# Fitting a nanobody to the surface of UbiX

An arginine projected from a helix at one edge of the binding site on the target, an archaeal flavin prenyltransferase UbiX. Beside it lay a stretch of hydrophobic side chains, bordered by polar residues and short loops. The binder was a nanobody. All structures described here were modeled, and the effects on binding are predictions that no experiment has checked.

Target sequence: MTRRFIVGVSGASGMIYTVRLLQVLRGLKAEVHLILTRAAEKVLGNEGPLTVSQLKALASHCYDPEDLEAPIASGDFSHEGMVVAPCSMKTLAGIASGYSQNLLLRAADVALKEGRKLILVPRETPLNPIHLENMLKLARLGVVILPAMPAFYHKPENLSQLADFIVGKILDQLGVEHRLYRKWRQPSNLKGRKI

Starting nanobody sequence: QVQLQESGGGLVQPGGSLRLSCAASGSLSSLVLMGWYRQAPGKQRELVAAILGDGDTKYADSVKGRFTISRDNAKNTVYLQMNSLKPEDTAVYYCTALLLDRLRDYWGQGTQVTVSS

Predicted complex (target, then binder):
């Protein structure tokens, strides 16, 4: 009945997507298990827009990144998908190499071995060949590489609406219905839906 | 622009009560949460209580059971009912609002709460 998800936050810009994702999942009454890396805590402290305490308030459960005995470190912990948003290039490399040094990396590694949905939202500009090779490797293993590259055809009027494109794509991959953005050229959109 | 105005602080004896108010003006579209922080002299600011867009509430362990946060959406006002006050609760209390469309926390000027004999 209650849908369960893991959300990992690593040390990159893009906290807007994480906050919006957590808001939407709360509105759907999902059970969200949140992990922040130490690097993510530092990014939040330096750049905002919110505090670590505020981000944790949006989740159902929060874990210490060094607690490798947490429930989410085990294949026995059932969930419907894991999202890493934002996903730093350091975290991407750790997942691609199977080097599970912290709880976020361990949970992602478990998602891979258990055949569970794993979605990474990389935020890095520009990308170098090492970044691209890591993304390709993981994509070939069935990991969804979902970079923070929103489209504008839904004509966002503010940052929240811009973020909704990325969050909507994440929800699509998780199999969660939503109306965060108008889908491109669908019959109902072409008719000019009366409002 | 969002402006936050706190009121209700003051001097109270241990065991007493105070009710803080925070009136918000301006656009609150994309509001994620509103809440209260406090900062005692020489200490870091700490989140005391938050109320989320869905009405769910969160509290620091040090105030759980004694403080209650609530919101009047019609008035864009958040309240903090503080009961069983202790000297350790002495601090400047700041109202905050997190808005996603501005990538920014908004803060009030703060209101002093002093708990002493």
């Amino acid at each position: 009945m209650t849908r369960r998800f893991i959300v990992g936050v690593s040390g990159a810009s893009g906290m807007i997507y994480t906050v919006r994702l957590l808001q939407v999942l709360r509105g759907l009454k999902a059970e969200v298990h949140l992990i922040l890396t130490r690097a993510a805590e530092k990014v939040l402290g330096n750049e905002g827009p919110l505090t670590v305490s505020q981000l944790k308030a949006l989740a159902s459960h929060c874990y210490d990144p060094e607690d490798l005995e947490a429930p989410i470190a085990s294949g026995d912990f059932s969930h419907e998908g894991m999202v890493v948003a934002p996903c730093s290039m350091k975290t991407l490399a750790g997942i691609a190499s199977g080097y599970s040094q912290n709880l976020l990396l361990r949970a992602a590694d478990v998602a891979l071995k258990e055949g569970r949905k794993l979605i990474l939202v990389p935020r890095e500009t520009p990308l170098n060949p090492i970044h691209l090779e890591n993304m390709l490797k993981l994509a070939r293993l069935g990991v969804v590489i979902l970079p923070a590259m929103p489209a504008f055809y839904h004509k966002p009027e503010n940052l929240s609406q811009l973020a909704d494109f990325i969050v909507g794509k994440i929800l699509d991959q998780l199999g969660v219905e939503h109306r965060l953005y108008r889908k491109w050229r669908q019959p109902s959109n072409l008719k000019g839906r009366k409002i | 622009q969002v402006q936050l105005q706190e009121s209700g602080g003051g001097l109270v004896q241990p065991g007493g009560s105070l009710r803080l108010s925070c009136a918000a003006s301006g656009s609150l579209s994309s509001l994620v949460l509103m809440g209260w922080y406090r900062q005692a002299p020489g200490k870091q600011r700490e989140l005391v209580a938050a109320i989320l867009g869905d009405g769910d509430t969160k509290y620091a362990d040090s105030v759980k059971g004694r403080f209650t946060i609530s919101r009047d959406n019609a008035k864009n006002t958040v309240y903090l009912q503080m009961n069983s006050l202790k000297p350790e609760d002495t601090a400047v209390y700041y109202c905050t609002a997190l808005l996603l469309d501005r990538l920014r926390d908004y803060w009030g000027q703060g209101t002093q709460v002093t708990v002493s004999s």

Residues are numbered sequentially along each chain, without an antibody numbering scheme. All mutations were in the binder. Each mutant was built on and compared with the reference, the best design up to that point, which was initially the starting nanobody.

In the starting model, binder D54 and D56 of CDR2 formed salt bridges with the arginine, target R26. Binder V32 of CDR1 and L98, L100 and L103 of CDR3 covered the hydrophobic stretch, while framework Y37 hydrogen-bonded to target T51.

## 1. L103R

Consider L103R, which was predicted to weaken binding greatly. The CDR3 leucine had rested against target I16 and P49, whereas the arginine mutant could not be placed reliably on the target. A charged group was probably a poor match for this nonpolar surface.

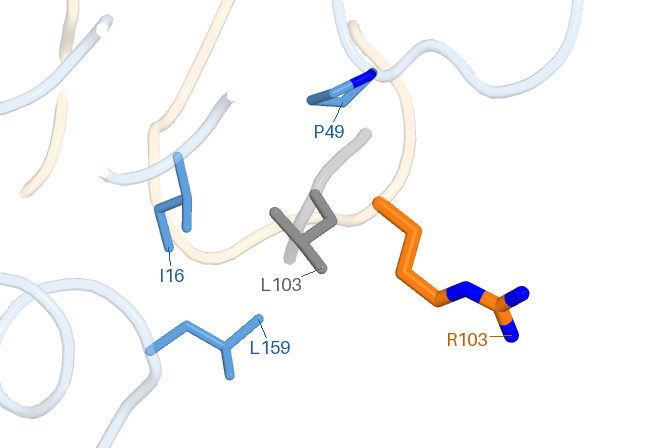
L103R is shown with target I16, P49 and L159, with the old side chain in gray, the new one in orange and target residues in blue. Throughout, dashed lines are the polar contacts of just the one model drawn; only those that persist from model to model count as bonds in the text.

## 2. L33F

Here L33F kept predicted binding about steady. Both side chains at this CDR1 position lay against target Q54. Binder L98 gained contact with target P49, and L100 a backbone hydrogen bond with target S160, but binder V32, L47 and L103 each lost some packing. The ring seemed to redistribute contacts without net benefit, and the mutation was not kept.

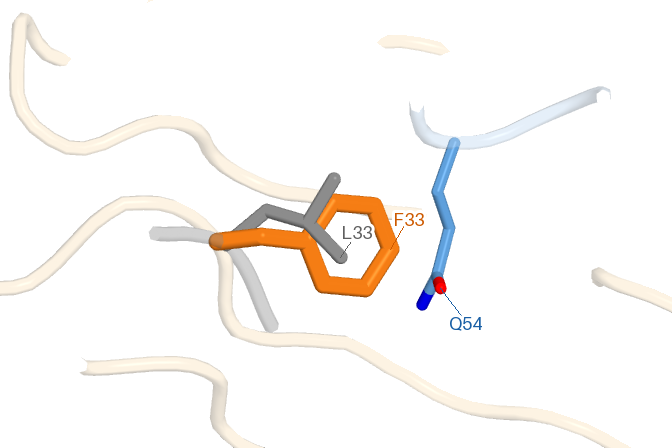
L33F is shown beside target Q54.

## 3. D54T/D105E

When the binder took on D54T/D105E, its predicted engagement with the target was impaired. In CDR2, threonine still touched target R26 but could not replace the aspartate's salt bridge. In CDR3, E105 preserved the hydrogen bond to target Q54. The lost charge pair was a plausible cause, although the mutations were not tested separately.

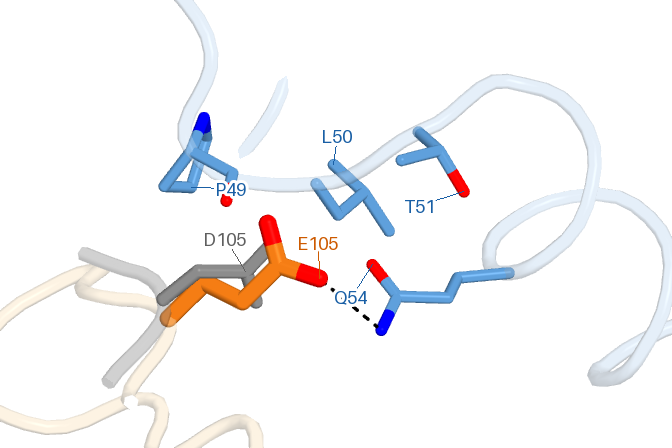
D105E is shown with target P49, L50, T51 and Q54.

## 4. L103P

Consider L103P, which worsened modeled binding sharply and left no dependable bound structure. Proline is nonpolar, but it has less reach than leucine and constrains the backbone. It may have failed to cover target I16 and P49, or it may have distorted CDR3.

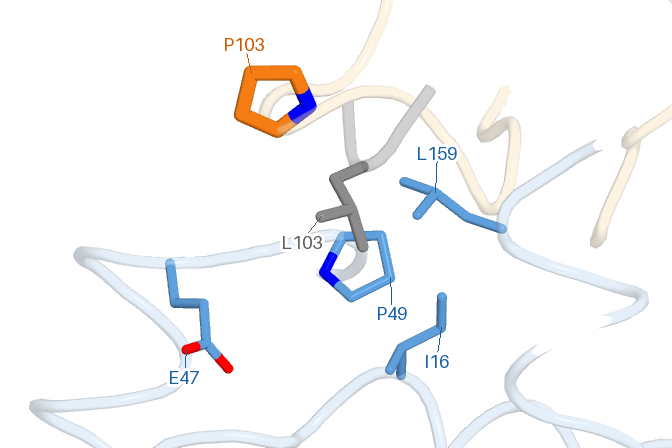
L103P is shown with target I16, E47, P49 and L159.

## 5. S30D/L33F

Here S30D/L33F left expected binding essentially unchanged. In CDR1, S30 had made no consistent contact, whereas D30 hydrogen-bonded to target N158 and touched target S160. F33 again lay against target Q54. Elsewhere, binder Y37 and D105 lost their hydrogen bonds to target T51 and Q54, respectively. Gains and losses apparently canceled, and the reference stood.

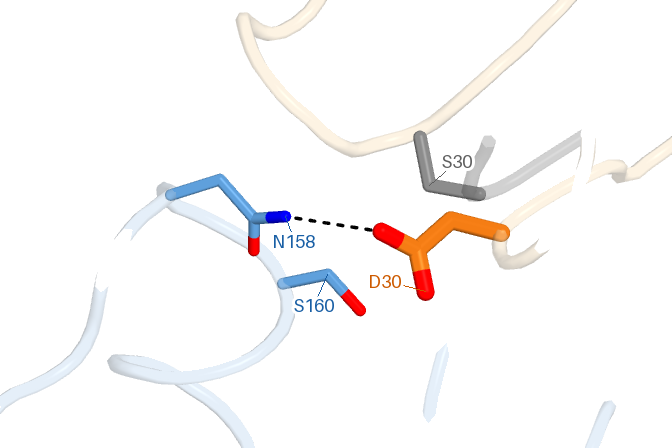
S30D is shown with target N158 and S160.

## 6. D54H/T96K

With D54H/T96K in the binder, predicted engagement was severely impaired, and the position of the nanobody became uncertain. Histidine removed a negative charge that had paired with target R26. Lysine introduced a long, charged side chain at the base of CDR3, where threonine had only grazed target Q54. Either change could have been responsible.

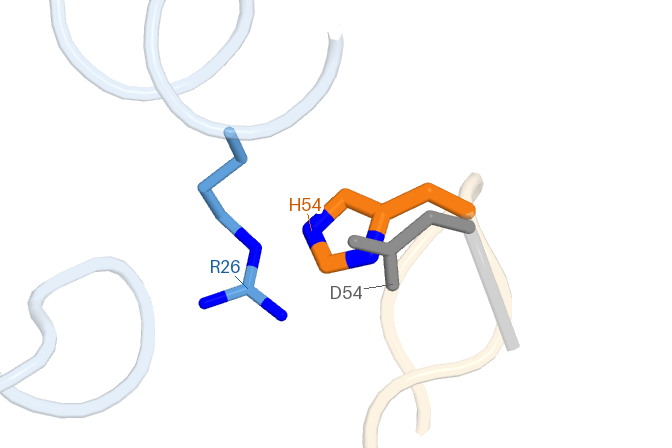
D54H is shown near target R26, with the mutant laid onto the pose of the reference.

## 7. L52F

Consider L52F, which lowered predicted binding steeply. The CDR2 leucine had packed against target R26, close to the salt bridges, and the mutant yielded no trustworthy complex. A rigid, larger ring probably did not fit the space beside the arginine.

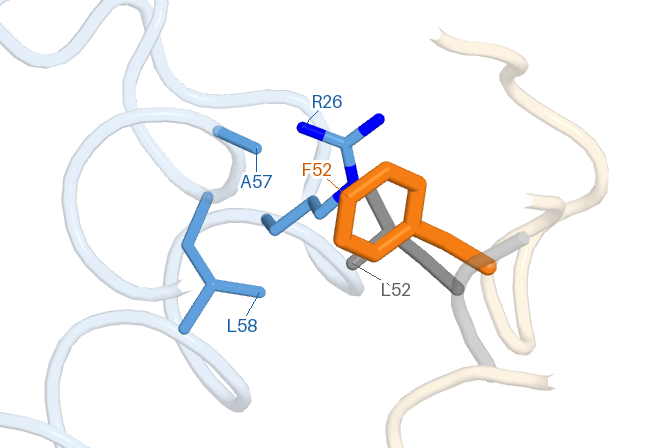
L52F is shown with target R26, A57 and L58.

## 8. K58R/R102G

Here K58R/R102G raised predicted binding, and the mutant became the reference. In CDR2, R58 retained the lysine's packing on target A57 and added a hydrogen bond to that residue's backbone, although its positive charge remained near target R26. In CDR3, R102 had lacked a stable partner, and G102 only brushed target L159.

Binder L98 now also reached target Q54, and binder L103 reached target M15. Glycine may have let the loop settle more closely, but the benefit could not be assigned to either mutation alone.

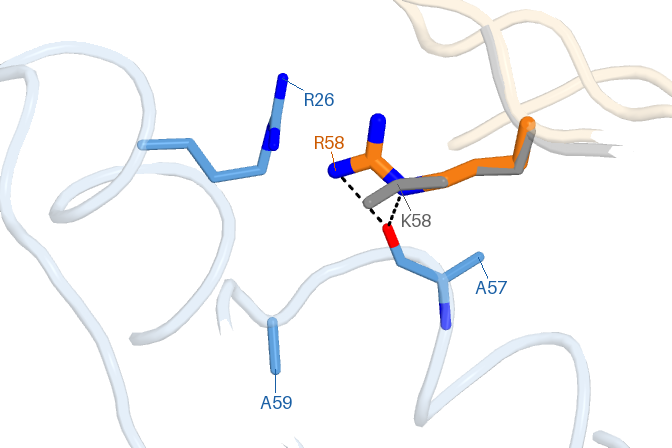
K58R is shown with target R26, A57 and A59.

## 9. T96L

Once the binder took on T96L, its expected engagement was greatly impaired, and no convincing complex emerged. The threonine's faint contact with target Q54 did not explain so large an effect. Since the mutant containing T96K had also fared badly, the base of CDR3 may have had little room for a longer side chain.

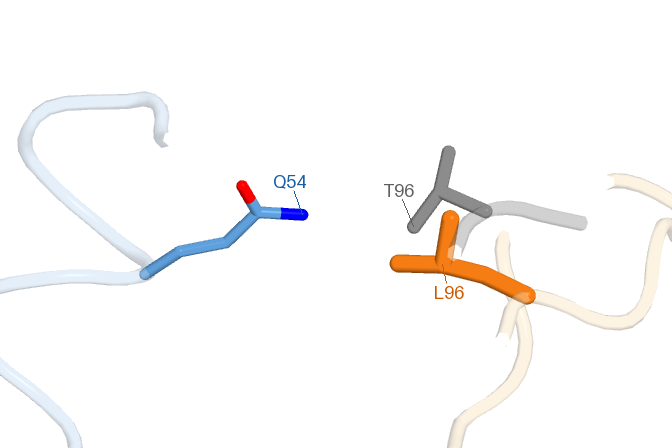
T96L is shown near target Q54.

## 10. D105N

Consider D105N, which improved predicted binding greatly and was carried forward, with K58R/R102G, in the new reference. Asparagine kept the aspartate's hydrogen bond to target Q54. Elsewhere, binder Y37 gained packing on target T51, and the backbone of binder D101 hydrogen-bonded to target S160.

The mutation preserved size while removing charge. A neutral amide probably cost less to shield from water beside target P49 and L50, and unlike a carboxylate it could donate hydrogen bonds as well as accept them.

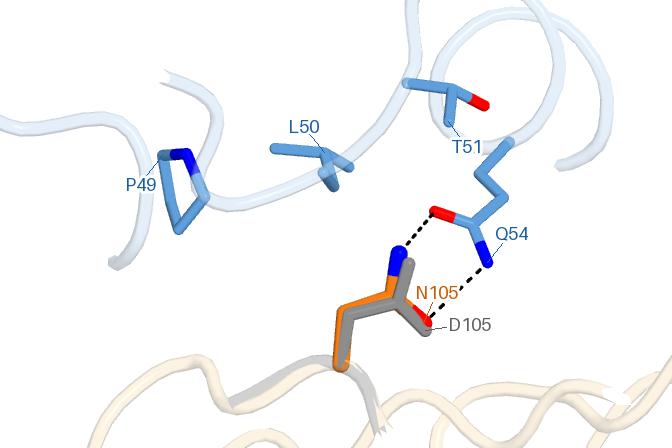
D105N is shown with target P49, L50, T51 and Q54.

## 11. R58Y

Here R58Y lowered computed binding. Tyrosine still packed on target A57 and removed the like charge near target R26, but it gave up the hydrogen bond to the target backbone. Relieving the apparent repulsion was not enough, perhaps because a broad ring suited this position poorly.

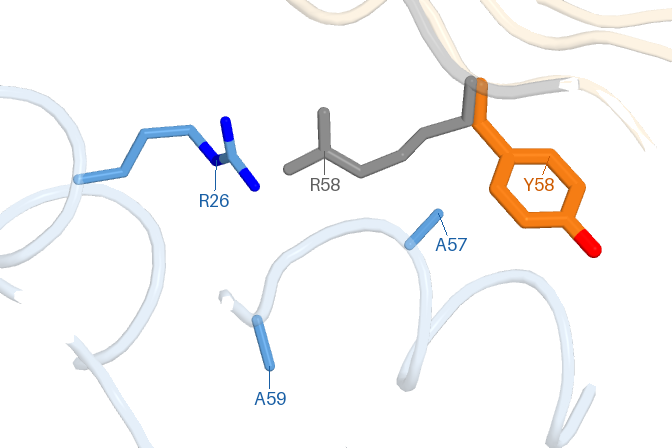
R58Y is shown with target R26, A57 and A59.

## 12. D101N/L103Q

When the binder carried D101N/L103Q, its modeled engagement was weakened. In CDR3, N101 stayed against target N158 and hydrogen-bonded to the backbone of target S160, but lost the bond to the backbone of target L159. L103 had by now covered target M15, I16, V19 and P49, whereas Q103 touched only P49 and L159. Withdrawal from the hydrophobic helix face fitted the earlier results at position 103, though D101N may also have contributed.

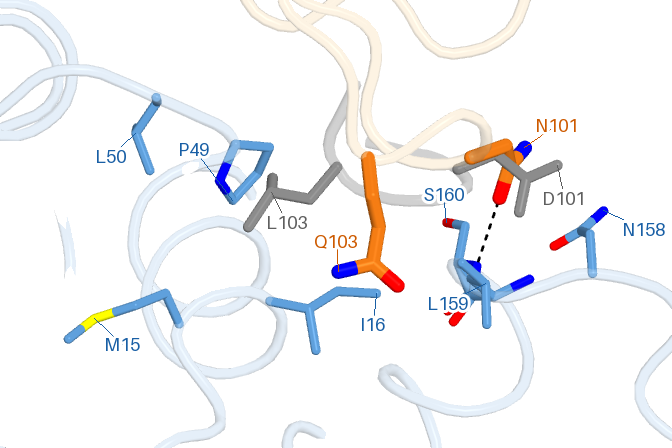
L103Q and D101N are shown with target M15, I16, P49, L50, N158, L159 and S160.

## 13. D54E/R58F

Consider D54E/R58F, which reduced predicted binding. E54 touched target R26 without forming the salt bridge, suggesting that the reach of the acid mattered as well as its charge. F58, like tyrosine before it, packed on target A57 without bonding to its backbone. Both CDR2 changes were plausible contributors.

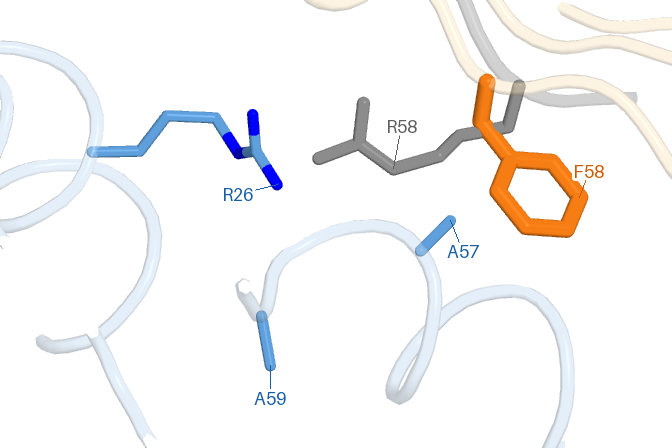
R58F is shown with target R26, A57 and A59.

## 14. D56E/G102A

Here D56E/G102A lowered expected binding. E56 kept the salt bridge to target R26 and added packing against it, while A102, like glycine, scarcely met target L159. The losses lay elsewhere in CDR3: binder L98 left target Q54, L103 left target M15, and D101 exchanged its backbone hydrogen bond to target S160 for a side-chain one. The loop may have shifted, but either mutation could have caused this.

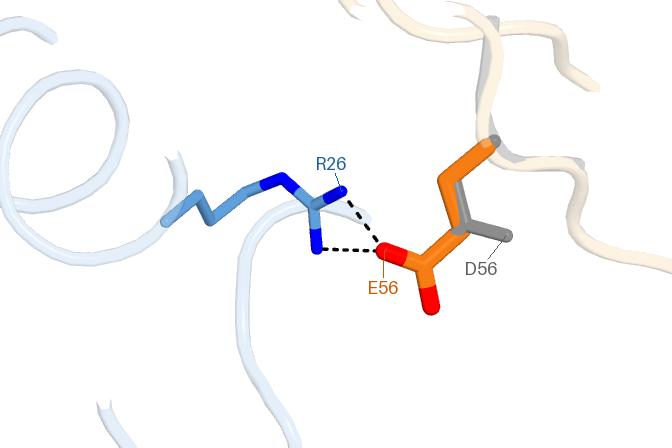
D56E is shown beside target R26.

## 15. R58I

When the binder took on R58I, its predicted engagement was roughly preserved, and the reference was retained. Isoleucine made only slight contact with target A57 and lost both the backbone hydrogen bond and the like charge near target R26. Binder Y37 gained a hydrogen bond to target S53, and D101 one to the backbone of target S160. The arginine's bond thus appeared dispensable, making ring shape a likelier explanation for the tyrosine result.

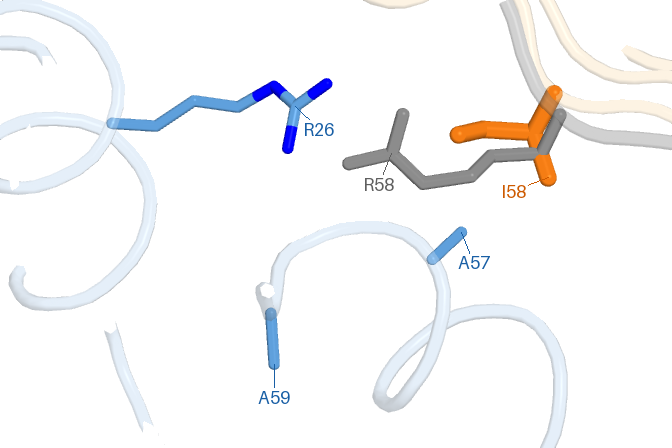
R58I is shown with target R26, A57 and A59.

## 16. S29A/D101N

Consider S29A/D101N, which worsened predicted binding. Neither serine nor alanine at CDR1 position 29 held a lasting contact with the target. N101 still packed on target N158 and bonded to the backbone of target L159, but its own backbone lost the hydrogen bond to target S160. Both mutants containing D101N had fared worse, which cast suspicion on it without isolating it.

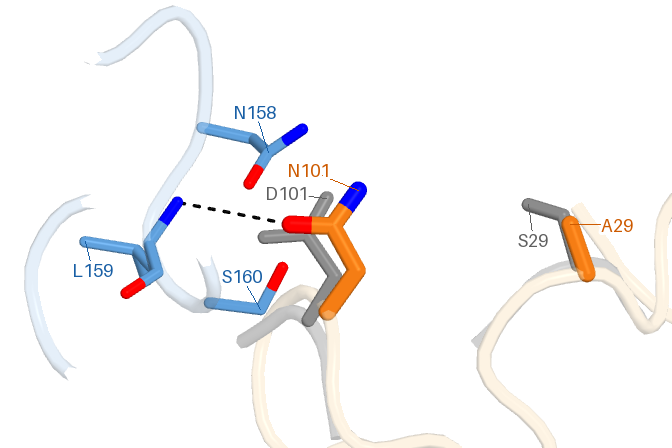
D101N and S29A are shown with target N158, L159 and S160.

## 17. D101P/G102D

Here D101P/G102D held computed binding about level and was not adopted. P101 packed on target N158 and kept a backbone hydrogen bond with target S160. D102 packed on target L159 and took over the bond to its backbone, while binder L98 and L100 lost some packing. The acid apparently could move along the loop by one residue when the contacts with the target backbone were maintained.

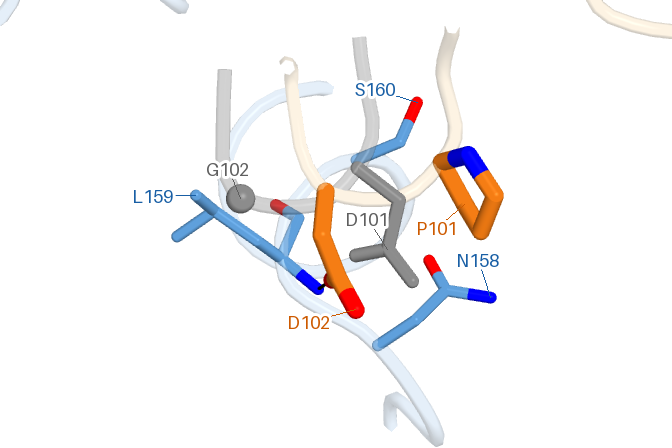
D101P and G102D are shown with target N158, L159 and S160.

## The resulting design and the preferences of the site

The best design was mutant 10, which carried K58R, R102G and D105N. It was predicted to bind far better than the starting nanobody, and its interface was modeled with confidence.

Final nanobody sequence: QVQLQESGGGLVQPGGSLRLSCAASGSLSSLVLMGWYRQAPGKQRELVAAILGDGDTRYADSVKGRFTISRDNAKNTVYLQMNSLKPEDTAVYYCTALLLDGLRNYWGQGTQVTVSS

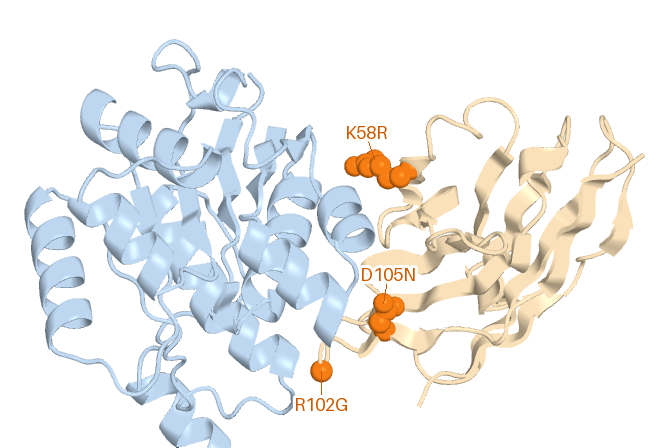
The final complex is shown with the target in pale blue, the binder in pale orange and the side chains that differ from the start as orange spheres.

The predictions favored a hydrophobic center, with binder V32, L98, L100 and L103 covering target M15, I16, V19, P49, L50 and L58. Of these binder positions only 103 was varied, and designs with leucine fared better than those with arginine, proline or glutamine. At target R26, the models favored aspartates at binder positions 54 and 56 beside a leucine at 52, although the acids were changed only in double mutants.

Around this center, the clearest predicted gain came from a neutral asparagine at binder position 105, facing target Q54, while binder Y37 bonded to target T51. Arginine or isoleucine served at binder position 58. Toward target N158, L159 and S160, the models favored hydrogen bonds to the backbone, supplied by binder D101/G102 or about equally by P101/D102.

The changes to avoid, by these predictions, were aromatic rings at binder positions 52 and 58, longer side chains at 96, polar residues or proline at 103, and an acid at 105.